The target is peptidoglycan-associated lipoprotein from Gammaproteobacteria, and the starting design is a 63-residue minibinder with two helices. All structures and binding effects described here are computed, not measured.

Target sequence: MIDLLKNRVLILGLSLVVLGGCSATDTQPDEPADDQTMTEESTSETQSDSEAYSAEDGDGVSSEDMSAEERADQMRQEAEQKAMQAANTIYFDFDSADVRRESRSILEAHAAYLAADDSASVVLEGHTDERGSGEYNMALGERRAQSVARFLKVNDVSEDQIETVSYGEEKPAVDESNEDAWAQNRRVEINYE

Starting design: RRRRRVIKRFLKYYKKKYRKVRNKLLELIASGKKDKKTKRKKKRYYKRLRKLAEGMEFLRKKL

Co-folded model of the target and the binder:
Amino acid sequence: MIDLLKNRVLILGLSLVVLGGCSATDTQPDEPADDQTMTEESTSETQSDSEAYSAEDGDGVSSEDMSAEERADQMRQEAEQKAMQAANTIYFDFDSADVRRESRSILEAHAAYLAADDSASVVLEGHTDERGSGEYNMALGERRAQSVARFLKVNDVSEDQIETVSYGEEKPAVDESNEDAWAQNRRVEINYE
Amino acid sequence: RRRRRVIKRFLKYYKKKYRKVRNKLLELIASGKKDKKTKRKKKRYYKRLRKLAEGMEFLRKKL
Repeated sequence: MIDLLKNRVLILGLSLVVLGGCSATDTQPDEPADDQTMTEESTSETQSDSEAYSAEDGDGVSSEDMSAEERADQMRQEAEQKAMQAANTIYFDFDSADVRRESRSILEAHAAYLAADDSASVVLEGHTDERGSGEYNMALGERRAQSVARFLKVNDVSEDQIETVSYGEEKPAVDESNEDAWAQNRRVEINYE
Repeated sequence: RRRRRVIKRFLKYYKKKYRKVRNKLLELIASGKKDKKTKRKKKRYYKRLRKLAEGMEFLRKKL
């Protein structure tokens, strides 16, 4: 494995030459010499060495009900449980990448967890049935995964928590040529990393 | 596993490459062109995407 990865790392080293776009400088670069460079932000946050008289809030971290941190952690755990109980597969109509209305509650559960836990992330794997060319189905699977990703982002999931990948028709859930199988293959799988 | 950092770096590179090749394939399909040159490009990008996706899956299993 590492030798294969090292060979791919050598390919990374070749990325240098792909910058052949360096010949595209005939457009005039109008850089007005604007010196709005990061002049120091006026950080009004001065550390004062003598701020130690924090009064009663040191004791208030252990309030009798629950701290804000404990409430947030419990809400995160509840959202996690709901997401793990929700389905991990979103199904699509023939030749469509539209998220069905009945899939919205499933995606809302996953979105709530992902929004509450910025260390969680998902891979959205797009799939199609076998009808059509491999190239077309690779693109359709990607569009399906991207539709699910958009739904999650509108529900406050960060883009860096989401990756999309398409397998097109290459990984059927049911490898048969009938409508029942095709309906199960037209899907996006939600896989946590 | 001290190799997790290296694997994550490779995975980040594969994800970036996947996105670039994906966008090229999606662009070709959206163009609607059906000439032989375009069909060859679509197949080439499709094959690259399969390989990149398989590589990312392999790397993820090592985490």

The binder lies across a target helix bearing Glu135, Met138, Ala139 and Glu142, and across the strand and loop running from Glu163 to Lys171. From binder helix 1, Tyr18 and Arg22 engage target Glu142 and the strand, while Leu25 and Leu26 cover Met138 and Ala139. From helix 2, Tyr46 and Leu49 also rest against target Met138. Salt bridges join binder Lys15 and Arg60 to target Glu193, and binder Glu57 to target Lys171.

Each variant is compared with the parent sequence, the best design up to that point. Edits always refer to binder residues.

## Variant 1

The edit p.Phe58Tyr adds a hydroxyl to a helix 2 residue with no persistent target contact. The variant is predicted to match the parent sequence, which is kept. Tyr58 also stays unengaged, although the binder shifts and brings its Ile29 against target Tyr136.

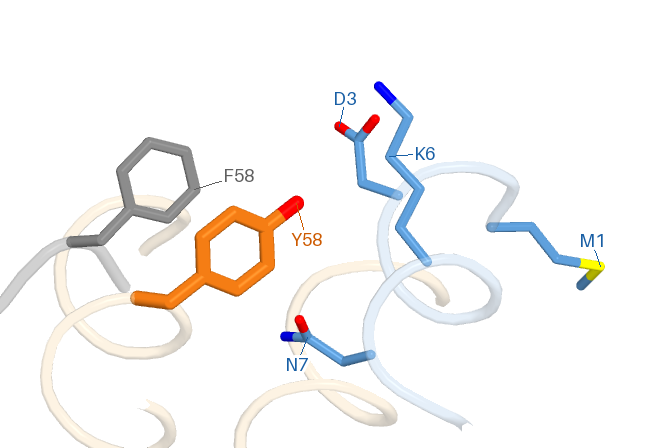
The p.Phe58Tyr site with target Met1, Asp3, Lys6 and Asn7, showing the old side chain in gray, the new in orange and target residues in blue. The close-ups each come from a single predicted structure, whose polar contacts are dashed; the description keeps to bonds found in a majority of the models.

## Variant 2

In helix 1, p.Arg19Leu replaces an arginine that forms a salt bridge with target Glu163. It produces a predicted loss in binding and is discarded. Leu19 finds no partner. Binder Lys15 and Arg60 now pair with Glu163, but Lys15 gives up target Glu193, so the rearrangement probably fails to make up for the missing charge.

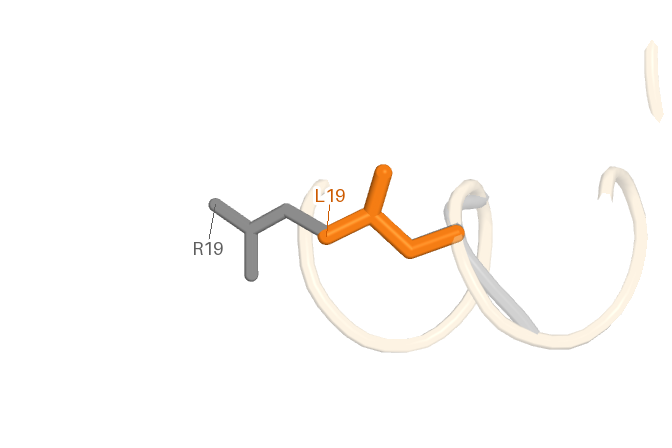
The p.Arg19Leu site, with the old binder overlaid on the new pose and no target residue near enough to draw.

## Variant 3

The edit p.Lys51Tyr changes a helix 2 lysine that has no regular partner. Predicted binding moves upward, and the edit is carried forward. Tyr51 grazes Val9 and Leu12 in the target's N-terminal segment. An aromatic ring may suit these nonpolar residues better than lysine does, though the contact is faint.

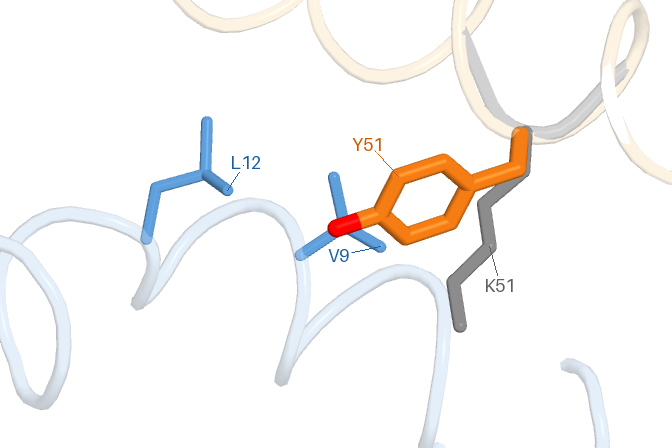
The p.Lys51Tyr site with target Val9 and Leu12, the old binder overlaid on the new pose.

## Variant 4

The edit p.Arg48Asp reverses the charge of a helix 2 residue lying outside the interface. The variant is expected to bind more avidly than the parent sequence and replaces it. The pose changes, but Asp48 gains no partner, leaving the improvement unexplained by contacts.

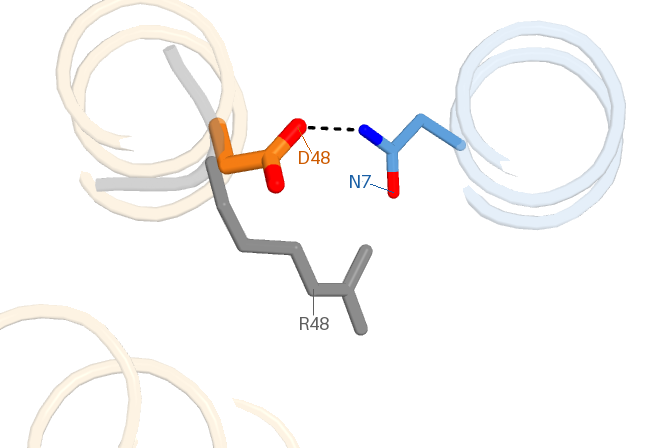
The p.Arg48Asp site with target Asn7.

## Variant 5

At the same position, p.Asp48His exchanges the unengaged aspartate for an imidazole. Predicted affinity is diminished, and Asp48 stays. His48 forms no lasting contact either, so any effect is presumably indirect.

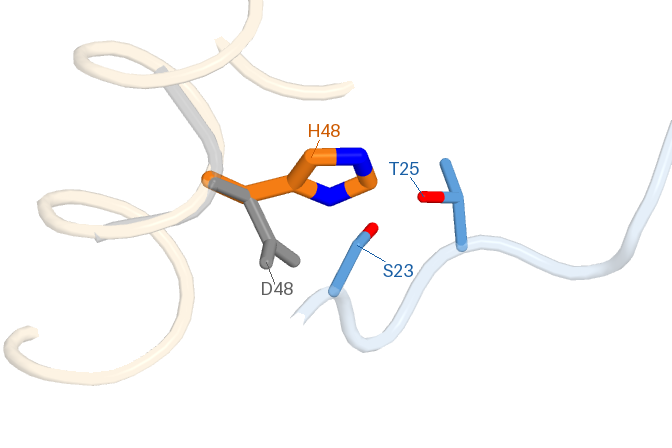
The p.Asp48His site with target Ser23 and Thr25, the old binder overlaid on the new pose.

## Variant 6

In helix 2, p.Glu54Arg replaces a glutamate that makes no sustained target contact. With it in place, the model appears to outbind the parent sequence, and the edit is adopted. Arg54 forms a salt bridge with target Glu170. Both the new pairing and the removal of a negative charge near that glutamate could contribute.

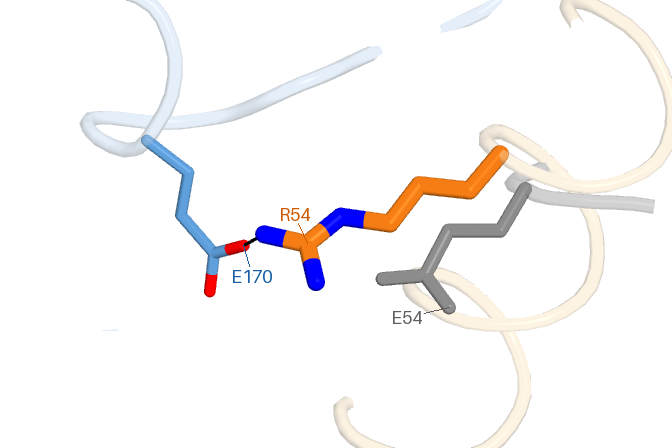
The p.Glu54Arg site with target Glu170.

## Variant 7

The edit p.Lys47Leu makes a noncontacting helix 2 position hydrophobic. It produces no net change in predicted binding and is not retained. Leu47 likewise stays clear of the target, with no surface to bury against it.

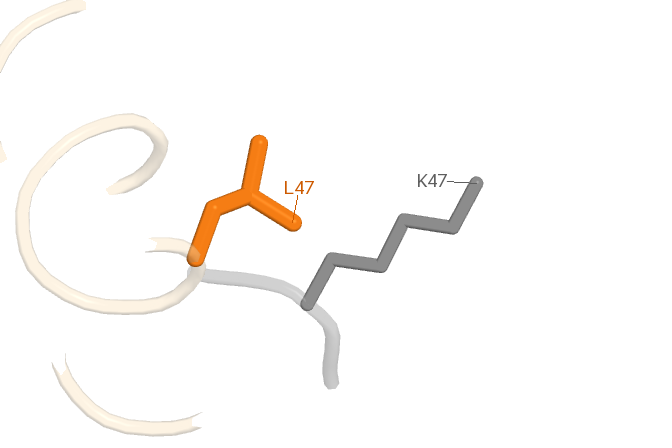
The p.Lys47Leu site, with no target residue near enough to draw.

## Variant 8

The pair p.Arg44Lys/p.Glu57Trp alters helix 2, where Arg44 has no partner and Glu57 forms a salt bridge with target Lys171. Predicted binding moves downward, and both edits are dropped.

Lys44 remains unengaged, while Trp57 lies against target Tyr167 and Lys171. Binder Tyr46 and Arg50 gain contacts, but Lys15, Leu25 and Leu26 lose their packing against target Glu163, Met138 and Ala139, respectively. Trading a salt bridge for a bulky ring may unseat helix 1, although neither edit is tested alone.

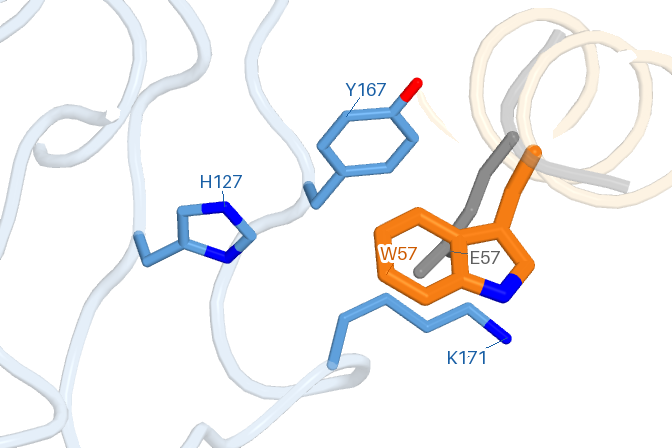
The p.Glu57Trp site with target His127, Tyr167 and Lys171, the old binder overlaid on the new pose.

## Variant 9

The edit p.Tyr18Leu replaces a helix 1 tyrosine that rests on target Val165 and hydrogen-bonds to Glu142 and the Ser166 backbone. The variant is expected to bind far less avidly than the parent sequence and is discarded. It cannot be placed reliably on the target. Leucine keeps nonpolar bulk but lacks the ring and hydroxyl, suggesting that tyrosine anchors the binder by linking the target's helix and strand.

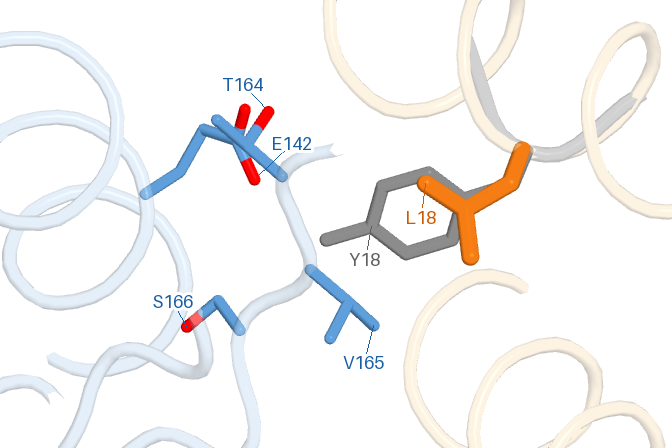
The p.Tyr18Leu site with target Glu142, Thr164, Val165 and Ser166, the variant overlaid on the earlier design's pose.

## Variant 10

The pair p.Arg1Ser/p.Asp48Arg changes the binder's N-terminus and restores the original residue at position 48; neither site holds a target contact. Predicted affinity is retained, and the parent sequence stands. Both new residues are also unengaged. Because arginine returns here without evident cost, a simple charge preference does not account for the results at position 48.

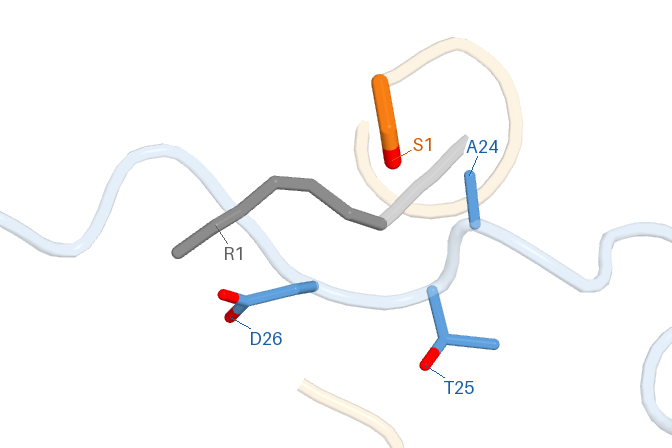
The p.Arg1Ser site with target Ala24, Thr25 and Asp26, the old binder overlaid on the new pose.

## Variant 11

The pair p.Tyr46Arg/p.Tyr51Lys replaces tyrosines in helix 2. Tyr46 covers target Gly134, Glu135 and Met138 and hydrogen-bonds to Glu170, whereas Tyr51 now just brushes Ile11. With both edits, the model appears to underperform the parent sequence by a wide margin, and neither is kept.

No dependable binding arrangement emerges. Losing Tyr46 is the likelier cause, since earlier designs dock with Lys51, but the edit at position 46 is not isolated.

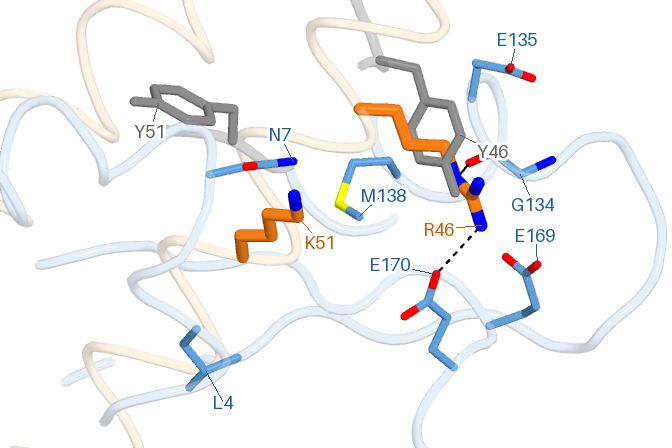
The p.Tyr46Arg/p.Tyr51Lys sites with target Leu4, Asn7, Gly134, Glu135, Met138, Glu169 and Glu170.

## Variant 12

The edit p.Tyr14Phe removes the hydroxyl from a helix 1 residue touching target Leu14. Predicted binding is essentially unchanged, so Tyr14 remains. Phe14 loses that contact, while binder Tyr46 adds packing against target Glu170. The Leu14 contact seems dispensable or readily offset.

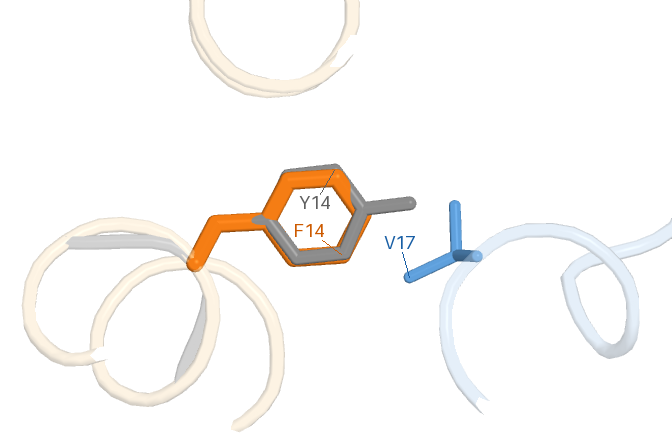
The p.Tyr14Phe site with target Val17, the old binder overlaid on the new pose.

## Variant 13

In helix 1, p.Phe10Trp enlarges a ring that leans on target Val17. Predicted binding moves in neither direction, and the edit is set aside. Trp10 holds no consistent contact, which suggests that the Val17 interaction contributes little.

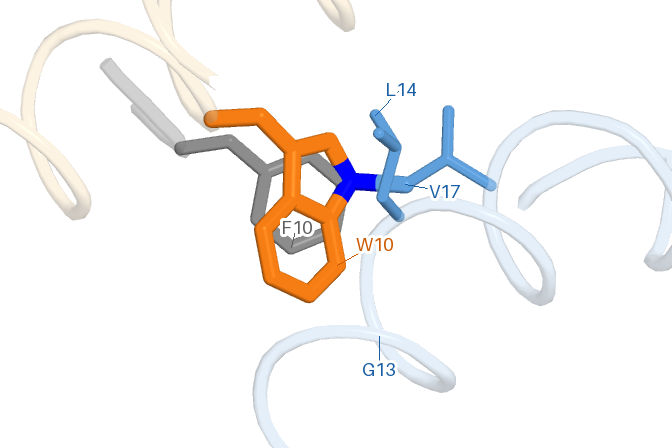
The p.Phe10Trp site with target Gly13, Leu14 and Val17.

## Variant 14

The edit p.Leu26Tyr replaces a helix 1 leucine seated against target Ala139 and Glu142. The variant is expected to bind much less avidly than the parent sequence and is discarded.

Tyr26 reaches target Gln146 instead. Despite some new contacts from helix 2, binder Leu25, Lys42 and Tyr46 lose their packing against target Met138, Glu135 and Gly134, respectively. The ring is probably too large for the close approach that the small Ala139 allows.

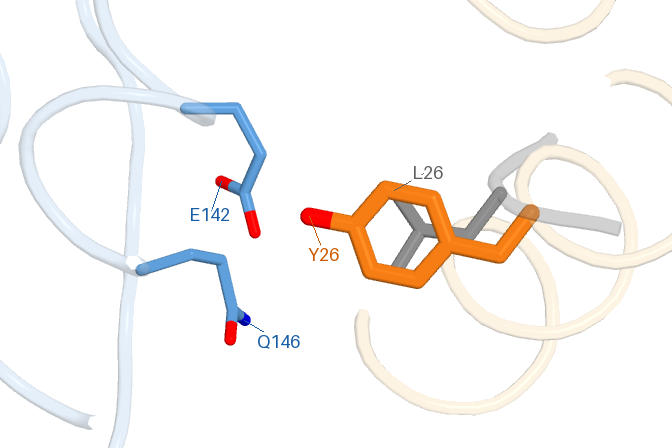
The p.Leu26Tyr site with target Glu142 and Gln146, the old binder overlaid on the new pose.

## Variant 15

Here p.Arg1Ser alone replaces the unengaged N-terminal arginine. Predicted affinity holds level, and the parent sequence is kept. Ser1 has no partner either, making it unlikely that this edit masked a substantial effect in variant 10.

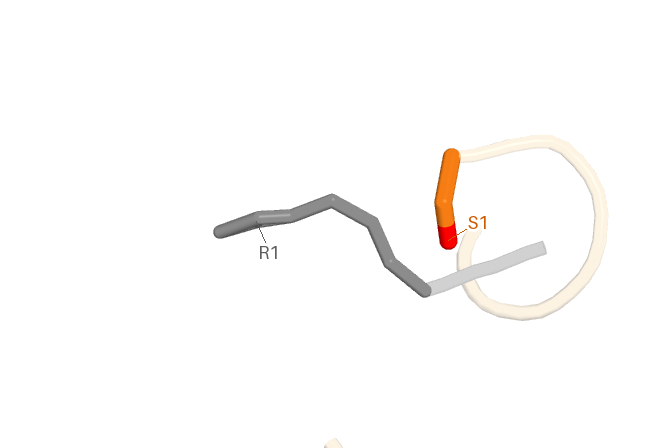
The p.Arg1Ser site, with the old binder overlaid on the new pose and no target residue near enough to draw.

## Variant 16

The pair p.Arg22Gln/p.Ile29Met alters helix 1. Arg22 lies against target Glu142, forms a salt bridge with it and hydrogen-bonds to Thr164; Ile29 only skims Glu135, Tyr136, Ala139 and Arg143. With both edits, the model appears to outbind the parent sequence, and both are carried forward.

Gln22 hydrogen-bonds to target Glu142 and still lies against it, while Met29 settles onto Glu135, Tyr136 and Ala139. Binder Arg19 takes over the Glu142 salt bridge and hydrogen-bonds to the side chain and backbone of Thr164. The shorter glutamine may make room for Arg19, and the flexible methionine may fit the helix surface better, but their contributions cannot be separated.

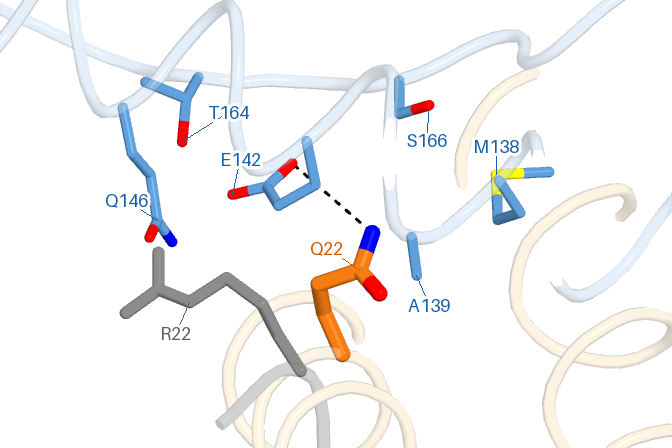
The p.Arg22Gln site with target Met138, Ala139, Glu142, Gln146, Thr164 and Ser166.

## Variant 17

The edit p.Arg54Tyr replaces an arginine that pairs with target Glu170 but also sits near the like-charged Lys171. It produces no net change in predicted binding, and Arg54 stays. Tyr54 rests against target Tyr167 and Lys171. This packing, with relief from repulsion, may offset the lost salt bridge.

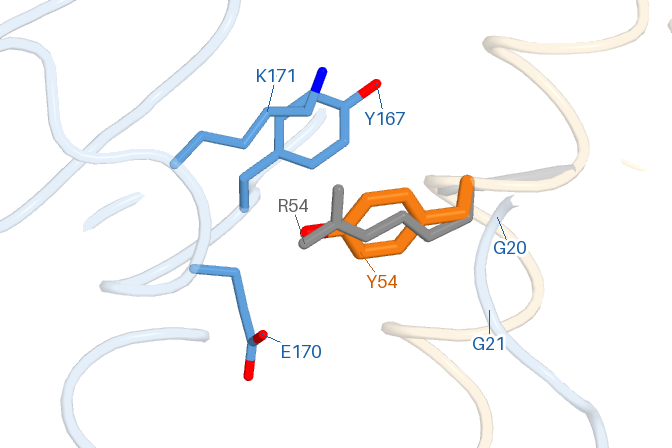
The p.Arg54Tyr site with target Gly20, Gly21, Tyr167, Glu170 and Lys171, the old binder overlaid on the new pose.

## Final design and target preferences

The best design is variant 16, which carries p.Arg22Gln/p.Ile29Met/p.Arg48Asp/p.Lys51Tyr/p.Glu54Arg. It is predicted to bind far better than the starting design, and its interface is modelled with confidence.

Final sequence: RRRRRVIKRFLKYYKKKYRKVQNKLLELMASGKKDKKTKRKKKRYYKDLRYLARGMEFLRKKL

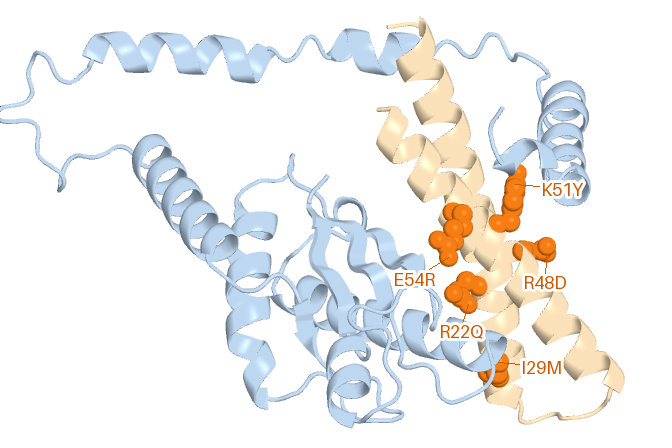
The whole final complex, with the target in pale blue, the binder in pale orange and side chains that differ from the start as orange spheres.

The predictions favor a closely fitted nonpolar center with polar contacts around it. Binder Leu25, Leu26, Met29, Tyr46 and Leu49 cover the target helix around Met138 and Ala139. Tyr18 supplies both a ring against target Val165 and hydrogen bonds to Glu142 and the strand backbone. Arg19, accompanied by Gln22, serves target Glu142 and Thr164. Along helix 2, binder Arg50 and Arg54 pair with target Glu170, Glu57 with Lys171, and Arg60 with Glu193. Position 54 accepts tyrosine about as well as arginine.

At the periphery, the models prefer tyrosine to lysine at binder position 51, now against target Ile11. Asp48 is retained without a clear structural reason, and positions 1, 10, 14, 47 and 58 tolerate the substitutions tried. The predictions argue against leucine at binder positions 18 or 19, a bulky ring at 26, and histidine at 48. Arginine at 46 and tryptophan at 57 also look unfavorable, though each is seen only alongside another edit.